The target is the epsilon subunit of bacterial F0F1 ATP synthase.

Target sequence: MSHAKAANLHLTFSTPAGSVFDDRVEAVFCKALDGHMALYKGHAPLLSVLSKGLLRLMLPGKDEPVIYETHEGILSVRPHKVKIFSTHAVLFDEDTVTDPHPSTYVW

Starting nanobody, numbered sequentially like the target: QVQLVESGGGLVQAGGSLRLSCAASGYTDGIDYMGWFRQAPGKEREGVAAMFLDDGITLYADSVKGRFTISRDKGKNTVYLQMDSLKPEDTATYYCAADYDDPSGSQKYQWGQGTQVTVSS

Folding the sequences together gives this model.
């Protein structure tokens, strides 16, 4: 039993290998072509390039974000749904993967 | 299931034009956007252009703005990539892609087989 109201934004995130994330979020932080973006529910429709970098997901009821390293991709934004496709995703752990070469990725 | 079939690739001289087509078939009701990626030898696949099928909002990579145009047939799930003022650096395999939700609501990302574009200098 869950209330859609609790986190009224859904994120789906996929790579060629399959689904990486498919759940409710409070916010998505990413790097798009024009700079860094923060996406909350209610954002107007947007289609943009996702830039290589960090994707931060703020989950309902959690203090710490879930972070992925991604390659370039496509960011599709609707008021209640964000869809991300990237050619590569690796879960990023800031405590164990501190990297002057943040290139842990698989295609 | 969505199937994507690309066509229109070929060899062209620099400064020339090509038009790529991508026809989607099968379960097309859930398609959110269609678009184009390209991959040159030794490089990662990169986005080129994309379009929301419902309202026609478009996206272009900076390297192709003003030269490439994505369009679609109204009422059909076919998108086109008009490529003008082609440069040797546009040489790549071009892949059509569709982001869709299947009947269960799961996001799917479908690729075509790719079509080769070669631009001679």
């Amino acid at each position: 039993m869950s209330h859609a109201k609790a986190a009224n934004l859904h994120l789906t995130f996929s790579t060629p290998a399959g689904s990486v994330f498919d759940d409710r979020v409070e916010a998505v932080f990413c790097k798009a072509l024009d700079g860094h973006m923060a996406l909350y529910k209610g954002h107007a429709p947007l289609l943009s390039v996702l830039s290589k970098g960090l994707l931060r997901l703020m989950l309902p009821g959690k203090d710490e974000p879930v972070i992925y390293e991604t390659h370039e991709g496509i960011l599709s934004v609707r008021p209640h749904k964000v869809k991300i496709f990237s050619t590569h995703a690796v879960l990023f752990d800031e405590d164990t993967v501190t990297d002057p070469h943040p290139s842990t990725y698989v295609w | 299931q969505v199937q994507l079939v690309e066509s229109g690739g070929g060899l062209v001289q620099a400064g020339g034009s090509l038009r790529l087509s991508c026809a989607a078939s099968g379960y097309t009701d859930g398609i959110d956007y269609m678009g184009w990626f390209r991959q040159a030898p030794g490089k990662e696949r990169e986005g080129v252009a994309a379009m929301f099928l419902d309202d026609g909002i478009t996206l272009y990579a900076d390297s192709v703005k003003g030269r490439f145009t994505i369009s679609r047939d109204k009422g059909k799930n076919t998108v086109y990539l008009q490529m003008d003022s082609l440069k040797p650096e546009d040489t790549a395999t071009y892949y059509c892609a569709a982001d869709y939700d299947d009947p269960s609501g799961s996001q799917k990302y479908q690729w075509g087989q790719g079509t080769q574009v070669t631009v001679s200098s």

All structures and binding effects described here are computed, not measured.

## Design 1: Positions 33, 50, 52 and 53

The binder takes tyrosine 33 to aspartate, alanine 50 to valine, phenylalanine 52 to glutamine and leucine 53 to methionine. The short version: better predicted binding, and a new baseline.

The pose shifts as polar groups replace aromatic packing. Asp33 hydrogen-bonds to target Ser76 and forms a salt bridge with Arg78. Gln52 hydrogen-bonds to the target's Ser76 and the backbone of Leu46 and Val77. Val50 adds target Ile74 to alanine's contact with Leu47, while Met53 only grazes Arg78. No single substitution can claim the gain.

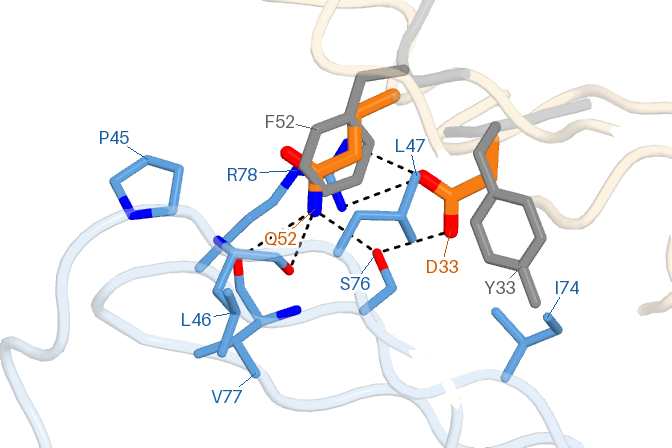
Phenylalanine 52 to glutamine and tyrosine 33 to aspartate near target Leu46, Ser76 and Arg78, with old side chains gray, new ones orange and target residues blue. Dashes in these pictures mark polar contacts in a single prediction; the discussion ignores those that don't recur across predictions.

## Design 2: Position 33

Should binder aspartate 33 become glycine, predicted recognition of the target deteriorates sharply. No reliable pose emerges. Glycine cannot replace the carboxylate's bonds to target Ser76 and Arg78, and it may also loosen CDR1.

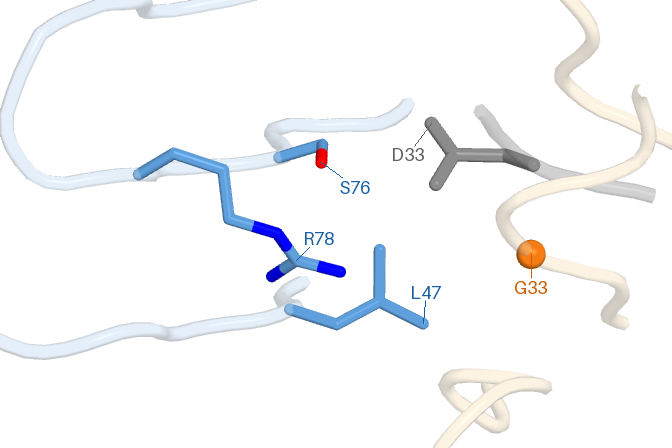
Aspartate 33 to glycine, with target Leu47, Ser76 and Arg78.

## Design 3: Positions 51, 99, 101 and 109

Where the binder takes methionine 51 to valine, aspartate 99 to asparagine, aspartate 101 to serine and tyrosine 109 to proline, modelled affinity falls steeply.

The complex cannot be placed with confidence. Losing the acids that pair with target Lys81 and Lys83 is a plausible cause, but so is losing the ring that rests on Ser14 and Phe85.

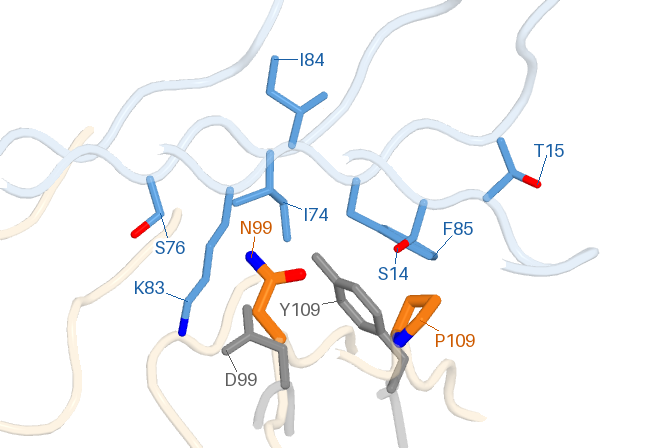
Tyrosine 109 to proline and aspartate 99 to asparagine, with target Ser14, Lys83 and Phe85.

## Design 4: Positions 107 and 109

For binder glutamine 107 to phenylalanine with tyrosine 109 to leucine, the prediction is better binding. Both enter the baseline.

Phe107 gives up a hydrogen bond to target Ser14 and lies against Thr12, Ser14 and Lys83. Leu109 keeps tyrosine's contact with target Phe85. Nonpolar packing may suit these strands, though the two effects cannot be separated.

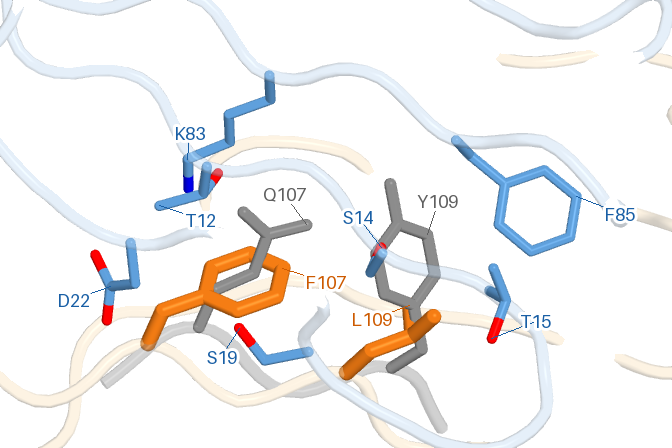
Glutamine 107 to phenylalanine and tyrosine 109 to leucine, with target Thr12, Ser14, Lys83 and Phe85.

## Design 5: Position 57

Should binder isoleucine 57 become methionine, recognition is expected to continue essentially unaltered, so the baseline keeps isoleucine. Methionine trades target Pro45 for Leu46 while still touching Leu47, apparently an even exchange of hydrophobic contact.

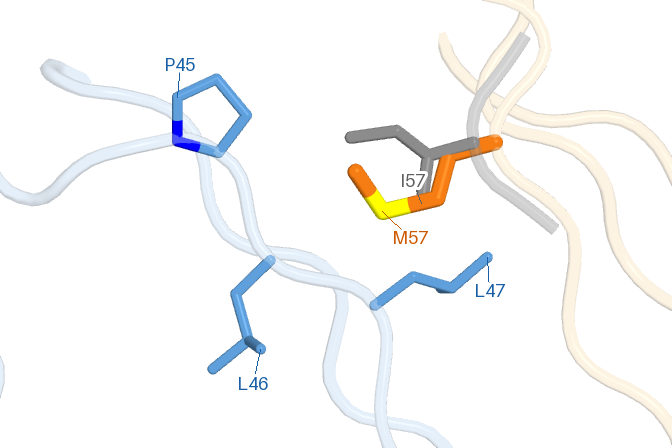
Isoleucine 57 to methionine, with target Pro45, Leu46 and Leu47.

## Design 6: Position 54

Where binder aspartate 54 becomes glutamine, predicted affinity drops. The salt bridge to target Arg78 dwindles to a faint contact, and the binder's Gln52 and Ile57 lose some packing. A neutral amide seems a poor substitute for charge here, and aspartate stays.

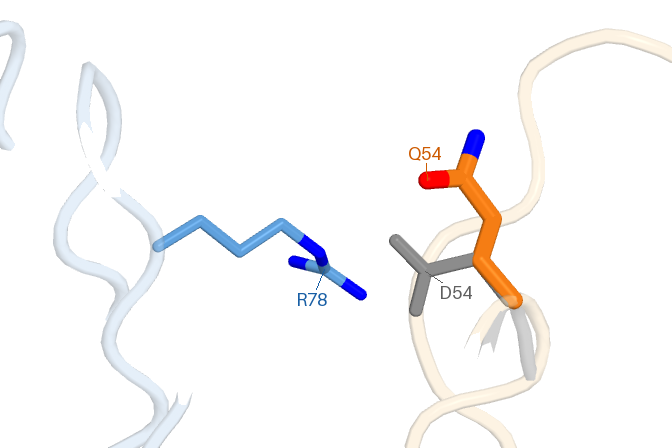
Aspartate 54 to glutamine, with target Arg78.

## Design 7: Position 108

In brief, binder lysine 108 to proline is predicted to improve binding, and it joins the baseline.

The contacts do not explain why. Lysine has no lasting partner, proline merely brushes target Ser14, and binder Phe107 loses its packing. Proline may stiffen CDR3 in a useful shape, but that is conjecture.

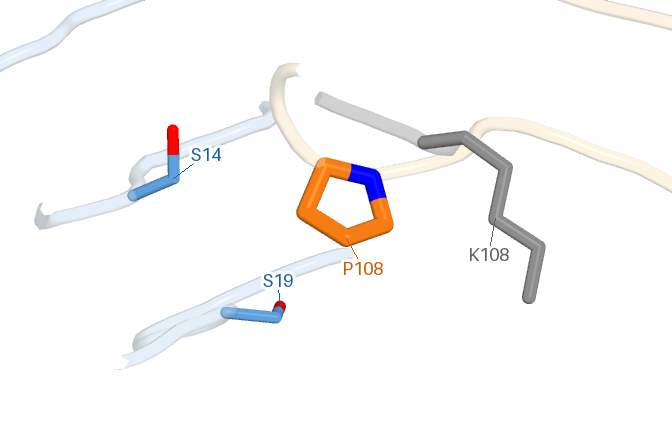
Lysine 108 to proline, with target Ser14 and Ser19.

## Design 8: Position 101

Should binder aspartate 101 become glutamate, modelled recognition stays about the same, and aspartate is retained. The longer acid keeps the salt bridge to target Lys81 but not Lys83, while binder Phe107 regains contact with target Thr12. This position appears to accept either acid.

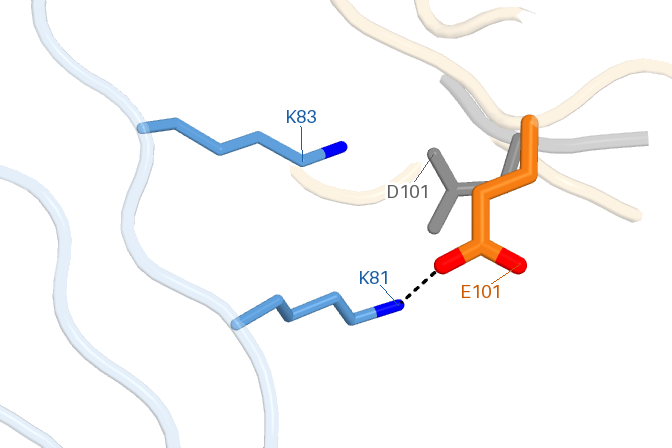
Aspartate 101 to glutamate, with target Lys81 and Lys83.

## Design 9: Position 32

Where binder aspartate 32 becomes phenylalanine, computed affinity plunges, and the baseline stands.

Packing and a backbone hydrogen bond to target Arg78 survive, but the salt bridges to Lys81 and Lys83 vanish. Binder Gln52 also loses its bond to target Val77, and binder Asp101 its bridge to Lys83. A new backbone bond from binder Tyr100 to that lysine evidently cannot offset the lost charge pairing.

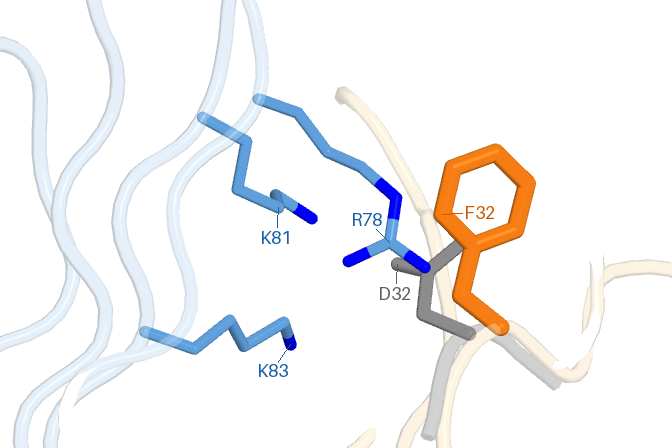
Aspartate 32 to phenylalanine, with target Arg78, Lys81 and Lys83.

## Design 10: Position 52, asparagine

The short version for binder glutamine 52 to asparagine: far worse predicted binding, with no dependable pose. The amide remains but is one methylene shorter, probably too short to bridge the target backbone at Leu46 and Val77.

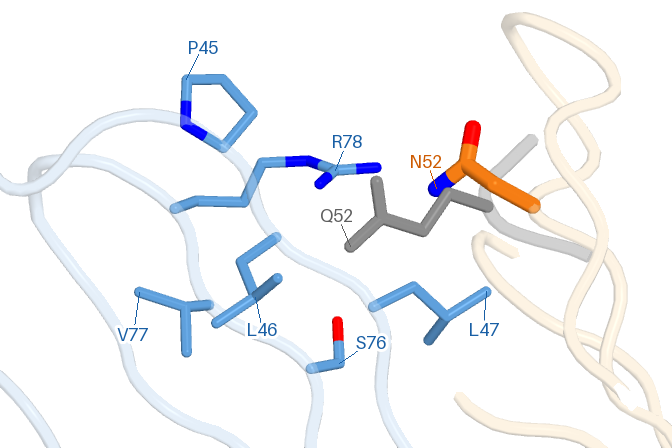
Glutamine 52 to asparagine, with target Leu46, Ser76 and Val77.

## Design 11: Position 52, phenylalanine

Should binder glutamine 52 revert to phenylalanine, predicted recognition deteriorates severely, leaving the pose uncertain. The ring packs here in the starting design, but it cannot supply the hydrogen bonds to target Leu46, Ser76 and Val77 on which the shifted pose seems to rely.

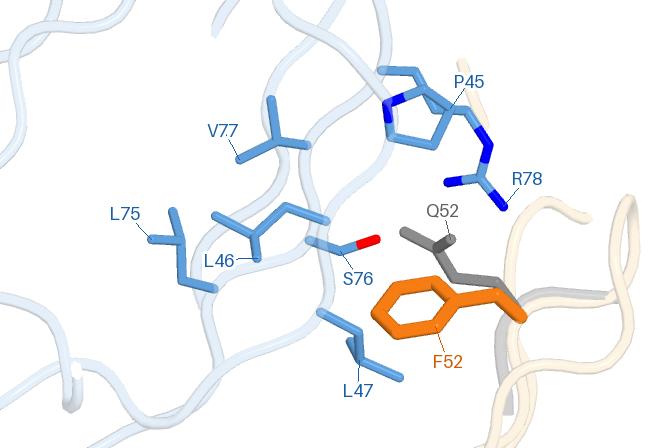
Glutamine 52 to phenylalanine, laid onto the baseline pose, with target Leu46, Ser76 and Val77.

## Design 12: Positions 32, 33, 59 and 106

Where the binder takes aspartate 32 to glutamate, aspartate 33 to leucine, leucine 59 to valine and serine 106 to arginine, expected affinity falls a long way.

Glu32 holds only target Lys83, Leu33 forfeits the bonds to Ser76 and Arg78, and the shorter Val59 misses Val49. Arg106 finds no stable partner, where serine had only slight contacts. The pose moves, and binder Gln52 loses its bonds to the target backbone. Any of these losses may contribute.

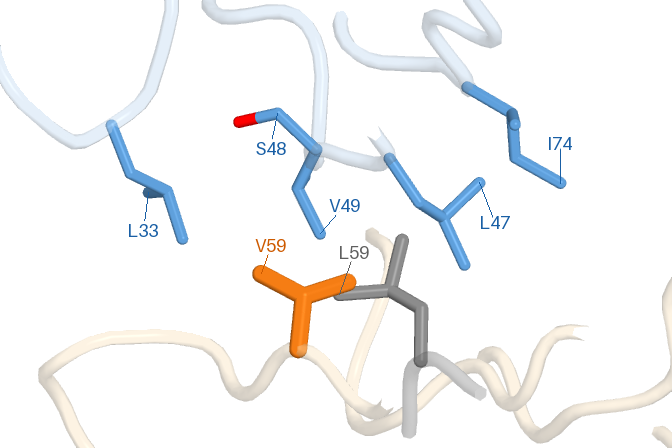
Leucine 59 to valine, with target Leu47, Ser48 and Val49.

## Design 13: Positions 33, 50, 59 and 109

For binder aspartate 33 to serine, valine 50 to glutamine, leucine 59 to phenylalanine and leucine 109 to glycine, binding is predicted to be much weaker.

No credible pose remains. The design removes a charge beside target Arg78, puts a polar group by Leu47 and Ile74, adds bulk near Val49 and withdraws packing from Phe85, so the cause cannot be isolated.

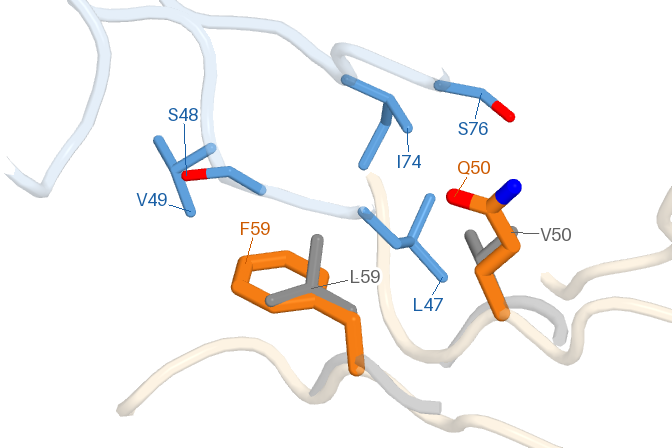
Leucine 59 to phenylalanine and valine 50 to glutamine, laid onto the baseline pose, with target Leu47, Val49 and Ile74.

## Design 14: Positions 33 and 101

Should the binder take aspartate 33 to proline and aspartate 101 to asparagine, computed recognition worsens greatly, with no trustworthy pose. Acids facing target Arg78, Lys81 and Lys83 disappear together, and proline may also distort CDR1.

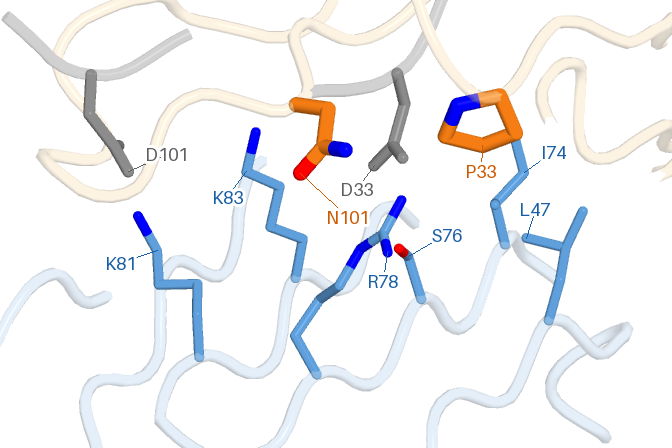
Aspartate 33 to proline and aspartate 101 to asparagine, with target Arg78, Lys81 and Lys83.

## Design 15: Positions 101 and 109

Where the binder takes aspartate 101 to tyrosine and leucine 109 to tyrosine, predicted affinity declines, and neither substitution is kept.

Tyr101 only skims target Lys81 and Lys83, while Tyr109 preserves contact with Phe85 and binder Ser106 gains a backbone hydrogen bond to target Asp22. The lost salt bridges are the more obvious suspect, though the reversion at 109 may share the cost.

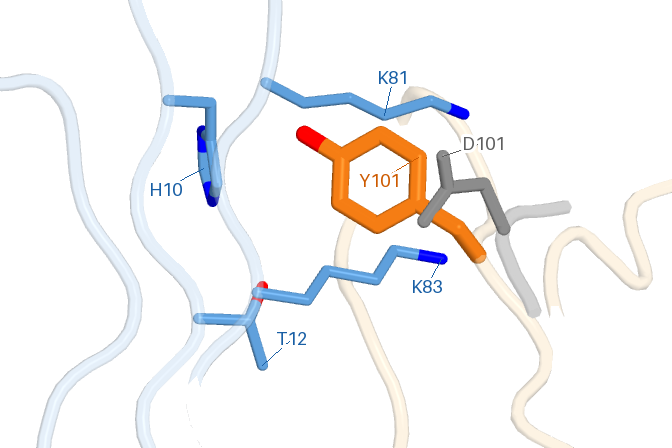
Aspartate 101 to tyrosine, with target Lys81 and Lys83.

## Design 16: Position 52, serine

In short, binder glutamine 52 to serine is expected to weaken binding greatly, and no convincing pose is found. A small hydroxyl presumably cannot span the target's Leu46, Ser76 and Val77. Taken with asparagine and phenylalanine, it suggests that both reach and hydrogen bonding matter.

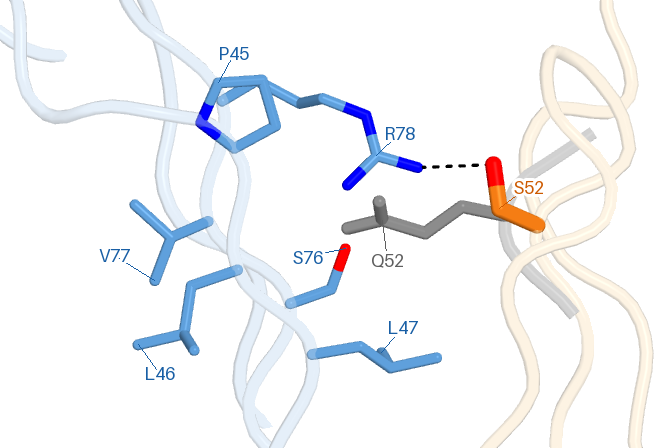
Glutamine 52 to serine, with target Leu46, Ser76 and Val77.

## What the target asks of a binder

The best overall is design 7, which also carries the substitutions of designs 1 and 4. It is predicted to bind far better than the start, with moderate confidence in the interface.

Final sequence: QVQLVESGGGLVQAGGSLRLSCAASGYTDGIDDMGWFRQAPGKEREGVAVMQMDDGITLYADSVKGRFTISRDKGKNTVYLQMDSLKPEDTATYYCAADYDDPSGSFPLQWGQGTQVTVSS

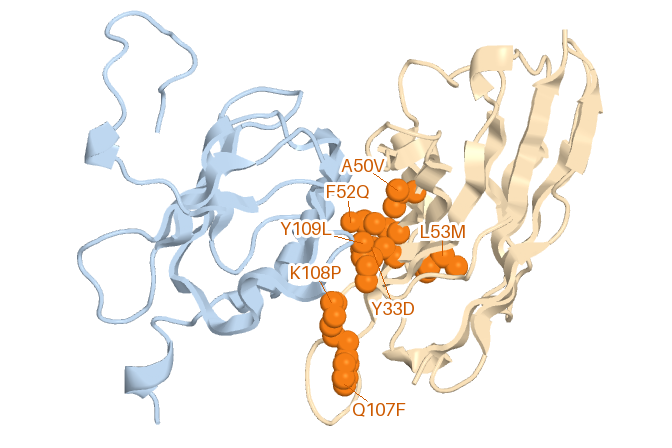
The final complex, with the target pale blue, the binder pale orange and side chains that differ from the start as orange spheres.

The predictions favor acids facing the target's basic cluster: binder Asp33 and Asp54 at Arg78, and Asp32, Asp99 and Asp101 at Lys81 and Lys83. Glutamate also serves at 101, and Asp99 is never tested alone. In this pose they strongly favor glutamine at 52, whose amide reaches target Ser76 and the backbone of Leu46 and Val77.

Around this polar center, the favored design places binder Val50, Ile57 and Leu59 on the hydrophobic surface around target Leu47, with methionine tolerated at 57. Binder Phe37, Leu109 and Trp111 cover target Phe85, and proline is preferred to lysine at binder position 108. The predictions argue against neutralizing the acids, or making residue 52 shorter or aromatic.